Designing an antibody Fv against mouse RNA-binding protein 12B-A

The binder covers a loop-rich surface of mouse RNA-binding protein 12B-A (Rbm12b1), along with a few neighbouring strand residues. Arginines and lysines dominate this patch, mixed with polar and acidic side chains.

Target sequence: FYVHLKNLSLNTNKRDLRNLFRDTDLTNDQIKFVYKDERRTRYAFVMFKNQKDYNTALGLHKTVLQYRPVLIDPVSR

Starting Fv: VH: QVQLVQSGAEVKKPGASVKVSCKGSGYTFTDYYMHWVRQAPGQRLEWIGEINPYSGDTKYNQKFKGRVTLTVDISASTAYMELSSLRSEDTAVYYCARDEGYDDAFDIWGQGTLVTVSS VL: DVVMTQSPLSLPVTPGEPASISCRSSQSLVYSEGYTYLSWYLQKPGQSPQLLIYKVSNRDSGVPDRFSGSGSGTDFTLKISRVEAEDVGVYYCMQGTHWPYTFGQGTKVEIK

Folding the sequences together gives this model.
């Protein structure tokens, strides 16, 4: 169960994302920041181990993190 | 209001250096890449390089590598571009531009700084 | 470097008529994650460039809906459905997929 995070602050780290998703069972290995030519982007992928956590994460769509609303989209692939 | 304000026009001789400043206001300076772009008279826009204001990491167009240095002063919310060993073909308007970071597109531009290189 | 080629280079228009500007790249602008980093800018006389369109077809905030972008791969188009007097200036495409970022030559749009 994957979600695509968009509009992240360039300063967002894995601890920030674990705190955002604190109602889920999330570890660092489930978080992958996206880079373009070794340059941080505003994207990340997060894998959830079960449907409950996945649905909880999707429910946080547009939650503000570091002054930016985080966009959270399902990933079918 | 999001704004980029650049330093004033400069006249330089060949072989000199120039340092252009770009002050950002109305936004979190360290959360956006800053780019530099120039436009020589009658020519297309030309990308010079970028800097991450938080880390100081830079990436330069190979054409300018060795002559250009990008820096920031976070406490002043100001980016700088220094171009050395100036030649007449460096005569251009120099822009700073904020990268939205989501799109690799430049959503806010400074007013431009004319640098004239003449002997 | 990726070469960006615009056509036409000069585009005289009558107000109220549509306008169309082509931009072609020497390489595909699709990045590995699937996004295409093609943007359009307008530089009005005496002004800095301003962003119109990012990632092919997305209008920047405050850009009128008469502006639209389309295309894929190497072939891109900016359309103005009904040109207004305030739309005069030079239009540039830019690619942000490959380092270094590169711009087209510009298309000068003016009222005839």
């Amino acid at each position: 169960f994957y979600v695509h995070l968009k509009n992240l602050s360039l300063n967002t780290n894995k601890r920030d994302l674990r705190n955002l998703f604190r109602d889920t069972d999330l570890t660092n290995d489930q978080i992958k920041f996206v880079y373009k030519d070794e340059r941080r982007t505003r994207y990340a992928f997060v894998m959830f181990k079960n449907q409950k956590d996945y649905n909880t994460a999707l429910g946080l769509h547009k939650t503000v993190l570091q002054y930016r609303p985080v966009l959270i989209d399902p990933v079918s692939r | 209001q999001v704004q980029l304000v650049q330093s004033g026009a400069e006249v330089k001789k060949p072989g000199a250096s120039v340092k252009v400043s770009c002050k950002g206001s109305g936004y979190t300076f360290t959360d956006y890449y800053m780019h530099w772009v120039r436009q020589a008279p009658g020519q297309r826009l030309e990308w010079i390089g970028e800097i991450n204001p938080y880390s100081g990491d830079t990436k330069y167009n190979q054409k300018f590598k060795g002559r250009v240095t990008l820096t920031v002063d976070i406490s002043a919310s100001t980016a700088y571009m220094e171009l050395s060993s100036l030649r007449s073909e460096d005569t251009a308007v120099y822009y700073c531009a904020r990268d939205e970071g989501y799109d690799d597109a430049f959503d806010i531009w400074g007013q431009g700084t004319l640098v004239t290189v003449s002997s | 470097d990726v070469v960006m080629t615009q056509s036409p280079l000069s585009l005289p228009v009558t107000p109220g008529e549509p306008a169309s500007i082509s931009c072609r790249s020497s390489q595909s602008l699709v990045y590995s994650e699937g996004y295409t980093y093609l943007s359009w800018y307008l530089q009005k006389p005496g002004q800095s460039p301003q962003l119109l369109i990012y990632k092919v077809s997305n209008r920047d905030s405050g850009v009128p809906d008469r502006f639209s972008g389309s295309g894929s791969g190497t072939d891109f188009t900016l359309k103005i459905s009904r040109v207004e007097a305030e739309d005069v200036g030079v239009y540039y495409c830019m690619q942000g997929t490959h380092w270094p970022y590169t711009f087209g030559q510009g298309t000068k749009v003016e009222i005839k």

Every structure and every verdict on binding here comes from computation, not from experiment. Residues are numbered sequentially along each chain, not by an antibody scheme. Binder residues are marked VH or VL.

In the starting model, VH E50, D99 and D104 form salt bridges with target R39, while VH D31 pairs with target R42 and R68. VL Y31 and Y37 lie against target K36. Each round makes replacements in the template, meaning the best design so far.

1. What do VH E100->W and VH D103->Y do in CDR-H3? The variant ranks slightly lower, so the template stays. VH E100 has a salt bridge to target R68 and a backbone hydrogen bond to target R42, while VH D103 has no lasting contact. Losing the charge pair may matter, but the variant cannot be placed reliably on the target.

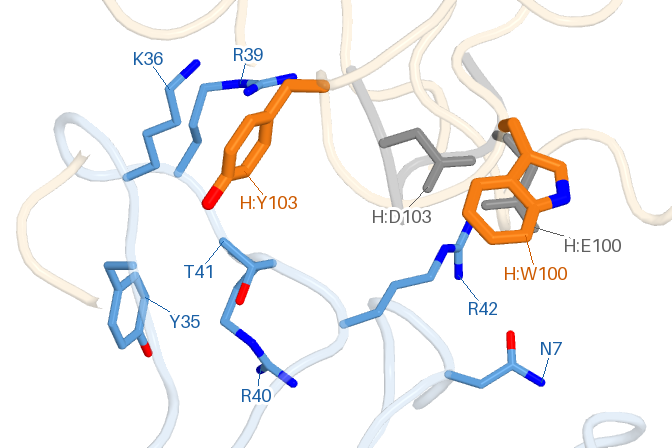
VH E100->W and VH D103->Y, with old side chains in gray, new ones in orange, and target residues including K36, R39 and R42 in blue. The close-ups each come from a single predicted structure, whose polar contacts are dashed; the text follows the consensus of the predictions, so the two can differ.

2. How does VH D103->G fare alone? It gives a poorer predicted binder and is dropped. The aspartate has no regular partner and the variant's pose is uncertain, so contacts offer no explanation. Glycine may make CDR-H3 too flexible.

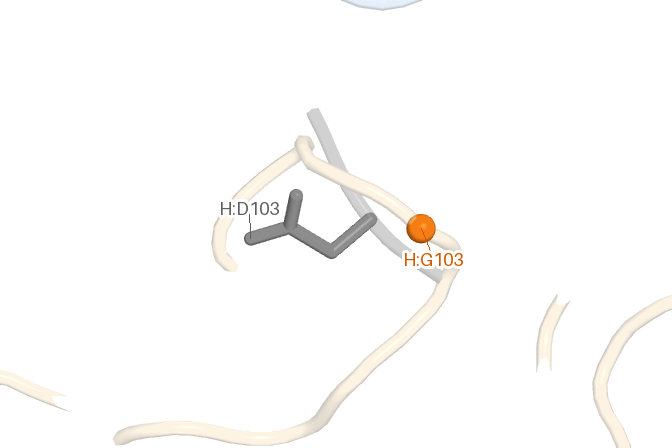
VH D103->G, with the old binder laid onto the new pose and no target residue near enough to draw.

3. And VH D103->Y alone? The ranking hardly moves, and the template is kept. Neither side chain engages the target steadily, although neighbouring VH D104 stops resting against target K36. This tolerance points to VH E100->W as the likelier cause of the dip in round 1.

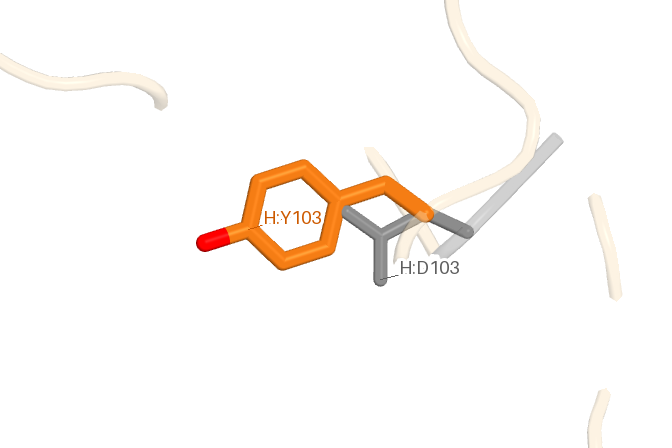
VH D103->Y, with no target residue close enough to show.

4. What happens when VH D103->Y joins VH D104->Y and, in CDR-L1, VL E33->D and VL G34->D? The design ranks slightly higher and becomes the template. Of these positions, only VH 104 holds the target, trading salt bridges with target K36 and R39 for packing against them. An aromatic ring can suit the long carbon stems of lysine and arginine. VH H35 gains a hydrogen bond to target R39, while VL W99 lets go of target D37. No single replacement can take the credit.

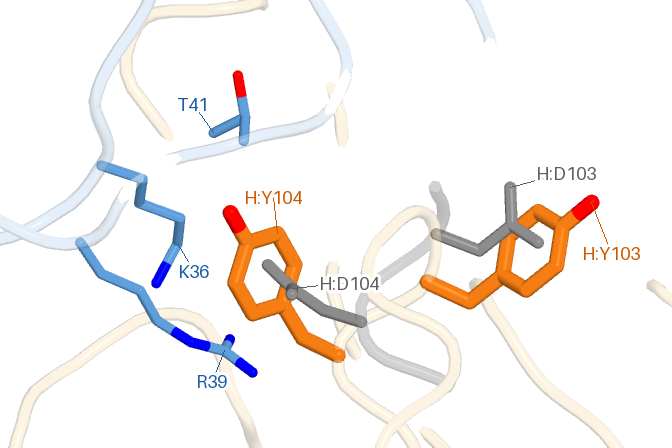
VH D104->Y and VH D103->Y with target K36, R39 and T41.

5. Does shortening a CDR-H2 acid, VH E50->D, matter? The variant ranks lower and is set aside. Aspartate keeps the salt bridge to target R39 but loses glutamate's packing against it. Hydrogen bonds from VH T30, Y33 and H35 also disappear, despite new contacts elsewhere. The site seems to need reach as well as charge.

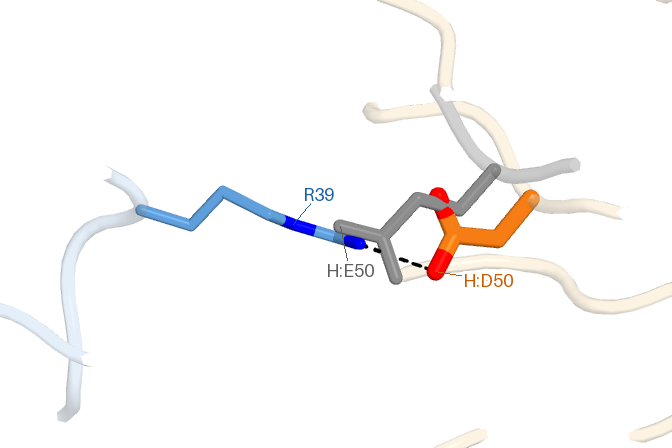
VH E50->D beside target R39.

6. What follows from VH Y104->E with the reversions VL D33->E and VL D34->G? Predicted binding is poorer, and the template stands. The ring lying against target K36 and R39 is gone, and no dependable pose shows whether glutamate pairs with them. The VL positions have no steady contacts in the template, but their contribution cannot be excluded.

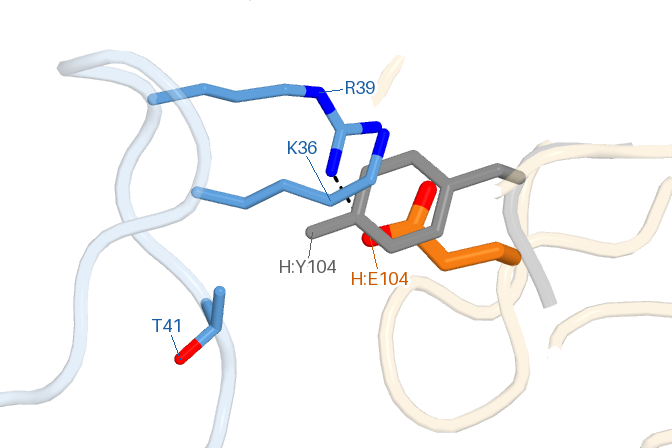
VH Y104->E with target K36, R39 and T41.

7. How does CDR-H2 take VH D57->W and VH K59->Y? The pair yields a better predicted binder, and both are carried forward. VH D57 has no stable partner, whereas the tryptophan lies across target E38 and R39. VH K59 only grazes target D37, and its successor makes no steady contact. VL W99 also regains packing against target D37. A broad ring replacing an acid near target E38 plausibly helps, though neither replacement is tested alone.

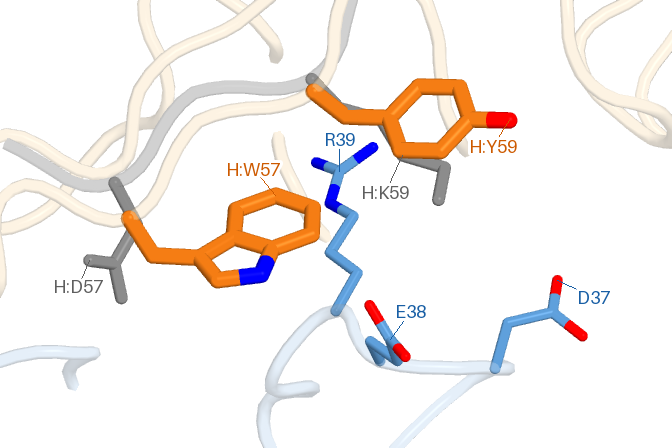
VH D57->W and VH K59->Y with target D37, E38 and R39.

8. What about VH Y54->S in CDR-H2, together with VH Y104->D? The result is roughly level with the template, which remains. Serine exchanges packing against target N11 for a hydrogen bond to the backbone of target L10. Aspartate restores salt bridges to target K36 and R39 in place of ring contacts. Polar gains may offset the lost packing.

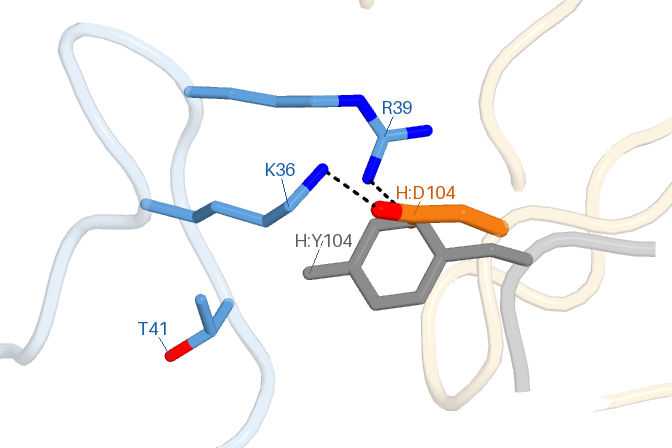
VH Y104->D with target K36, R39 and T41.

9. Where do VH T28->E in CDR-H1, VH Y54->S and VL W99->Y in CDR-L3 leave the design? It ranks lower, and none is kept. In the template, VH T28 brushes target N11 and Y67, VH Y54 rests on target N11, and VL W99 covers target D37 and R39. The variant's placement is too uncertain to reveal what becomes of these contacts.

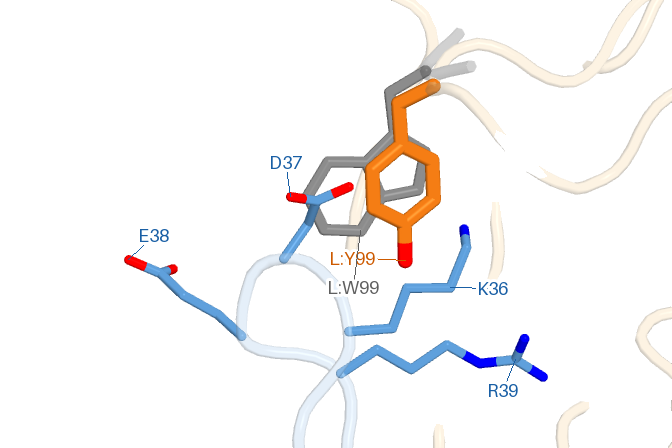
VL W99->Y with target K36, D37, E38 and R39.

10. What if VH T28->E comes instead with VL Y35->N in CDR-L1 and VL K55->G in CDR-L2? The rank is essentially unchanged, so the template stays. The glutamate only skims target Y67. VL Y35 gives up a faint contact with target Y43, and VL 55 has no steady partner before or after. These positions appear peripheral in this template.

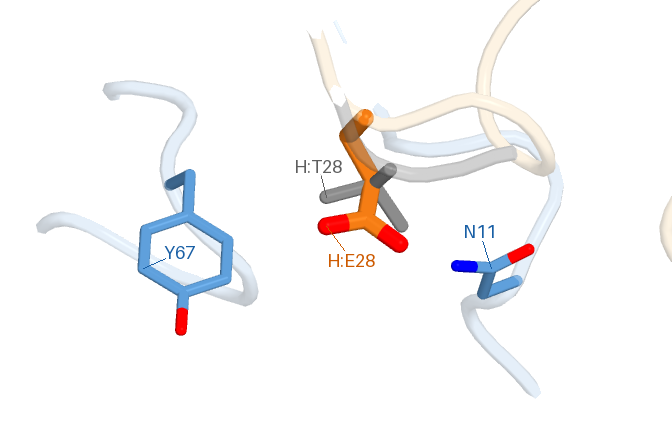
VH T28->E with target N11 and Y67.

11. How do VH W57->Y and VH Y104->D work together? They make a poorer predicted binder and are discarded. The smaller ring at VH 57 still meets target E38 but no longer R39. The aspartate pairs with target R39 but leaves target K36, which also loses its hydrogen bond to the VL T97 backbone. Thinner coverage of this target loop may explain the drop.

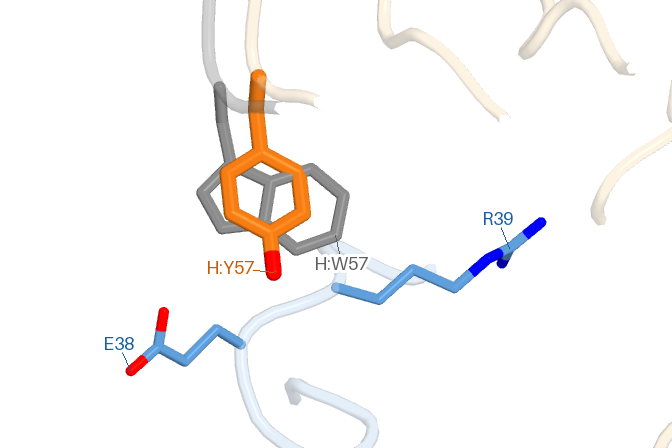
VH W57->Y with target E38 and R39.

12. What do VH T28->E and VL W99->Y give as a pair? This design ranks higher and takes over as the template. The contacts do not show why: VH E28 has no steady partner, and VL Y99 keeps packing against target D37 but not R39. Extra negative charge might suit the basic surface from a distance. Round 9 differs only by VH Y54->S, which implicates the serine in that setting.

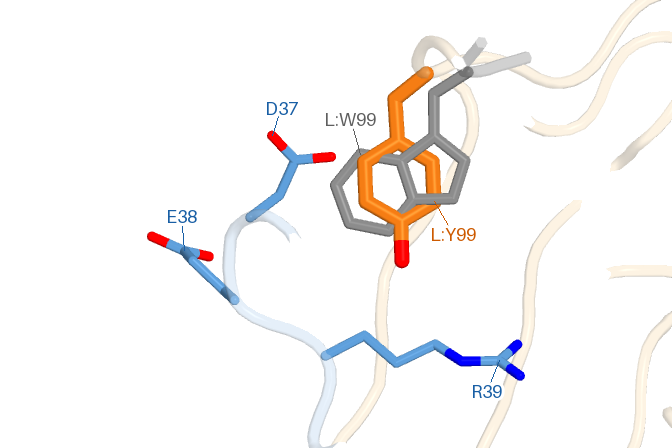
VL W99->Y with target D37, E38 and R39.

13. What is the effect of VH E28->T, VH Y104->D and, in CDR-L1, VL Y31->W? The combination ranks lower, leaving the template in place. Tryptophan lies against target K36 and D37 but lacks the tyrosine's hydrogen bond to the target D37 backbone. VH D104 pairs with target R39 without holding K36, and VH T28 resumes its glancing contacts. A looser fit around target K36 and D37 is a possible cause, but no replacement is isolated.

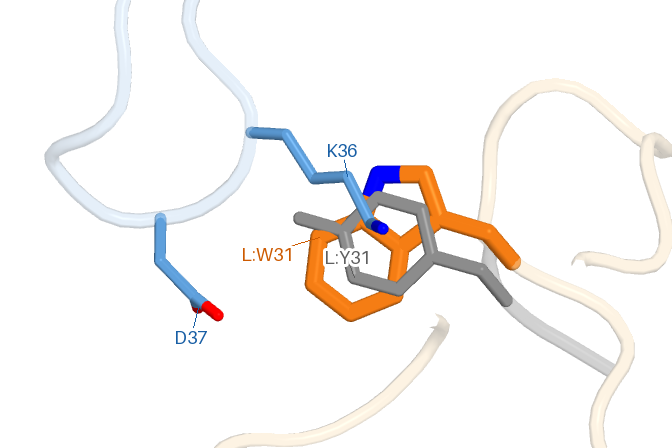
VL Y31->W with target K36 and D37.

14. How do VH E28->Y and VH Y59->K compare with the template? They rank about the same and are not adopted. VH Y28 gains packing against target Y67, while VH 59 loses a marginal touch on target E38. Hydrogen bonds to the backbones of target N7 and D37 vanish elsewhere, perhaps cancelling the gain.

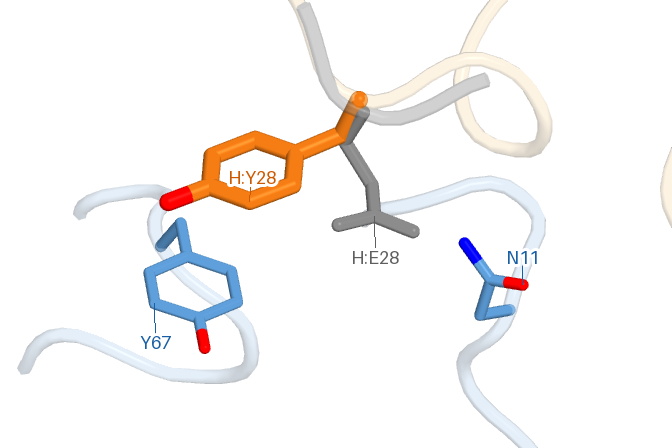
VH E28->Y with target N11 and Y67.

15. What comes of combining VH Y54->S, VH W57->Y and VH Y104->D? Predicted binding is much the same, and the template holds. Serine only brushes target L10 and N11, where tyrosine rests on the latter. Unlike in round 11, VH Y57 preserves packing against target E38 and R39, and VH D104 forms salt bridges with target K36 and R39. That fuller coverage may be why this combination is tolerated.

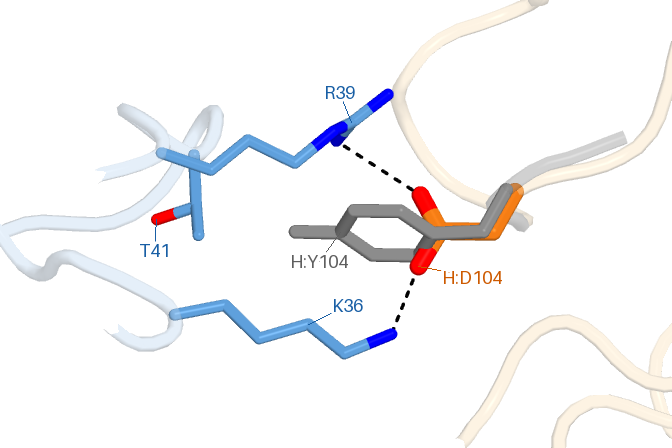
VH Y104->D alongside target K36, R39 and T41.

The best design overall comes from round 12: VH: QVQLVQSGAEVKKPGASVKVSCKGSGYEFTDYYMHWVRQAPGQRLEWIGEINPYSGWTYYNQKFKGRVTLTVDISASTAYMELSSLRSEDTAVYYCARDEGYYYAFDIWGQGTLVTVSS VL: DVVMTQSPLSLPVTPGEPASISCRSSQSLVYSDDYTYLSWYLQKPGQSPQLLIYKVSNRDSGVPDRFSGSGSGTDFTLKISRVEAEDVGVYYCMQGTHYPYTFGQGTKVEIK

It carries VH T28->E, D57->W, K59->Y, D103->Y and D104->Y, plus VL E33->D, G34->D and W99->Y. It ranks far higher than the start, and its interface is predicted with moderate confidence.

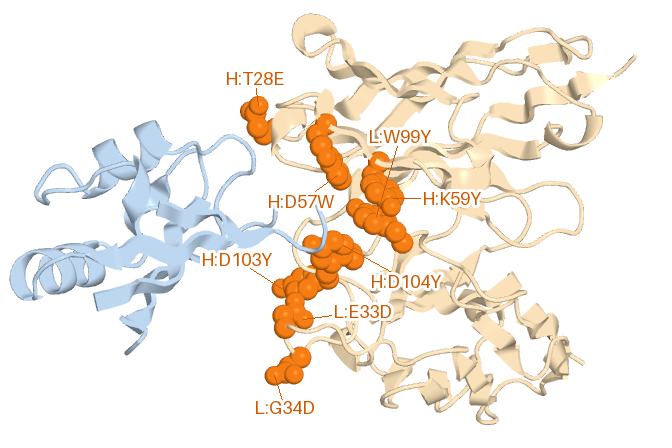
The whole final complex, with the target in pale blue, the binder in pale orange, and side chains that differ from the start as orange spheres.

For this target, the predictions favor acids paired with its arginines and surrounded by aromatic rings. Target R39 is central, with salt bridges from VH E50 and D99 and packing from VH Y33, W57 and Y104. Target K36 sits among VH Y104, VL Y31 and VL Y37 and bonds to the CDR-L3 backbone, while VL Y99 covers target D37. Across target N7, S9, R42, Y43 and R68, the modelled interface relies on VH D31, Y32 and Y102, although these are never varied.

The preferred side chains are glutamate at VH 50 and, on the evidence of combined replacements, tryptophan at VH 57, glutamate at VH 28, and tyrosine at VH 54, VH 104, VL 31 and VL 99. VH Y54->S and VH Y104->D break even only in variants that contain both. The predictions argue against shortening VH E50 or placing glycine at VH 103 and, more tentatively, against tryptophan at VH 100 or VL 31.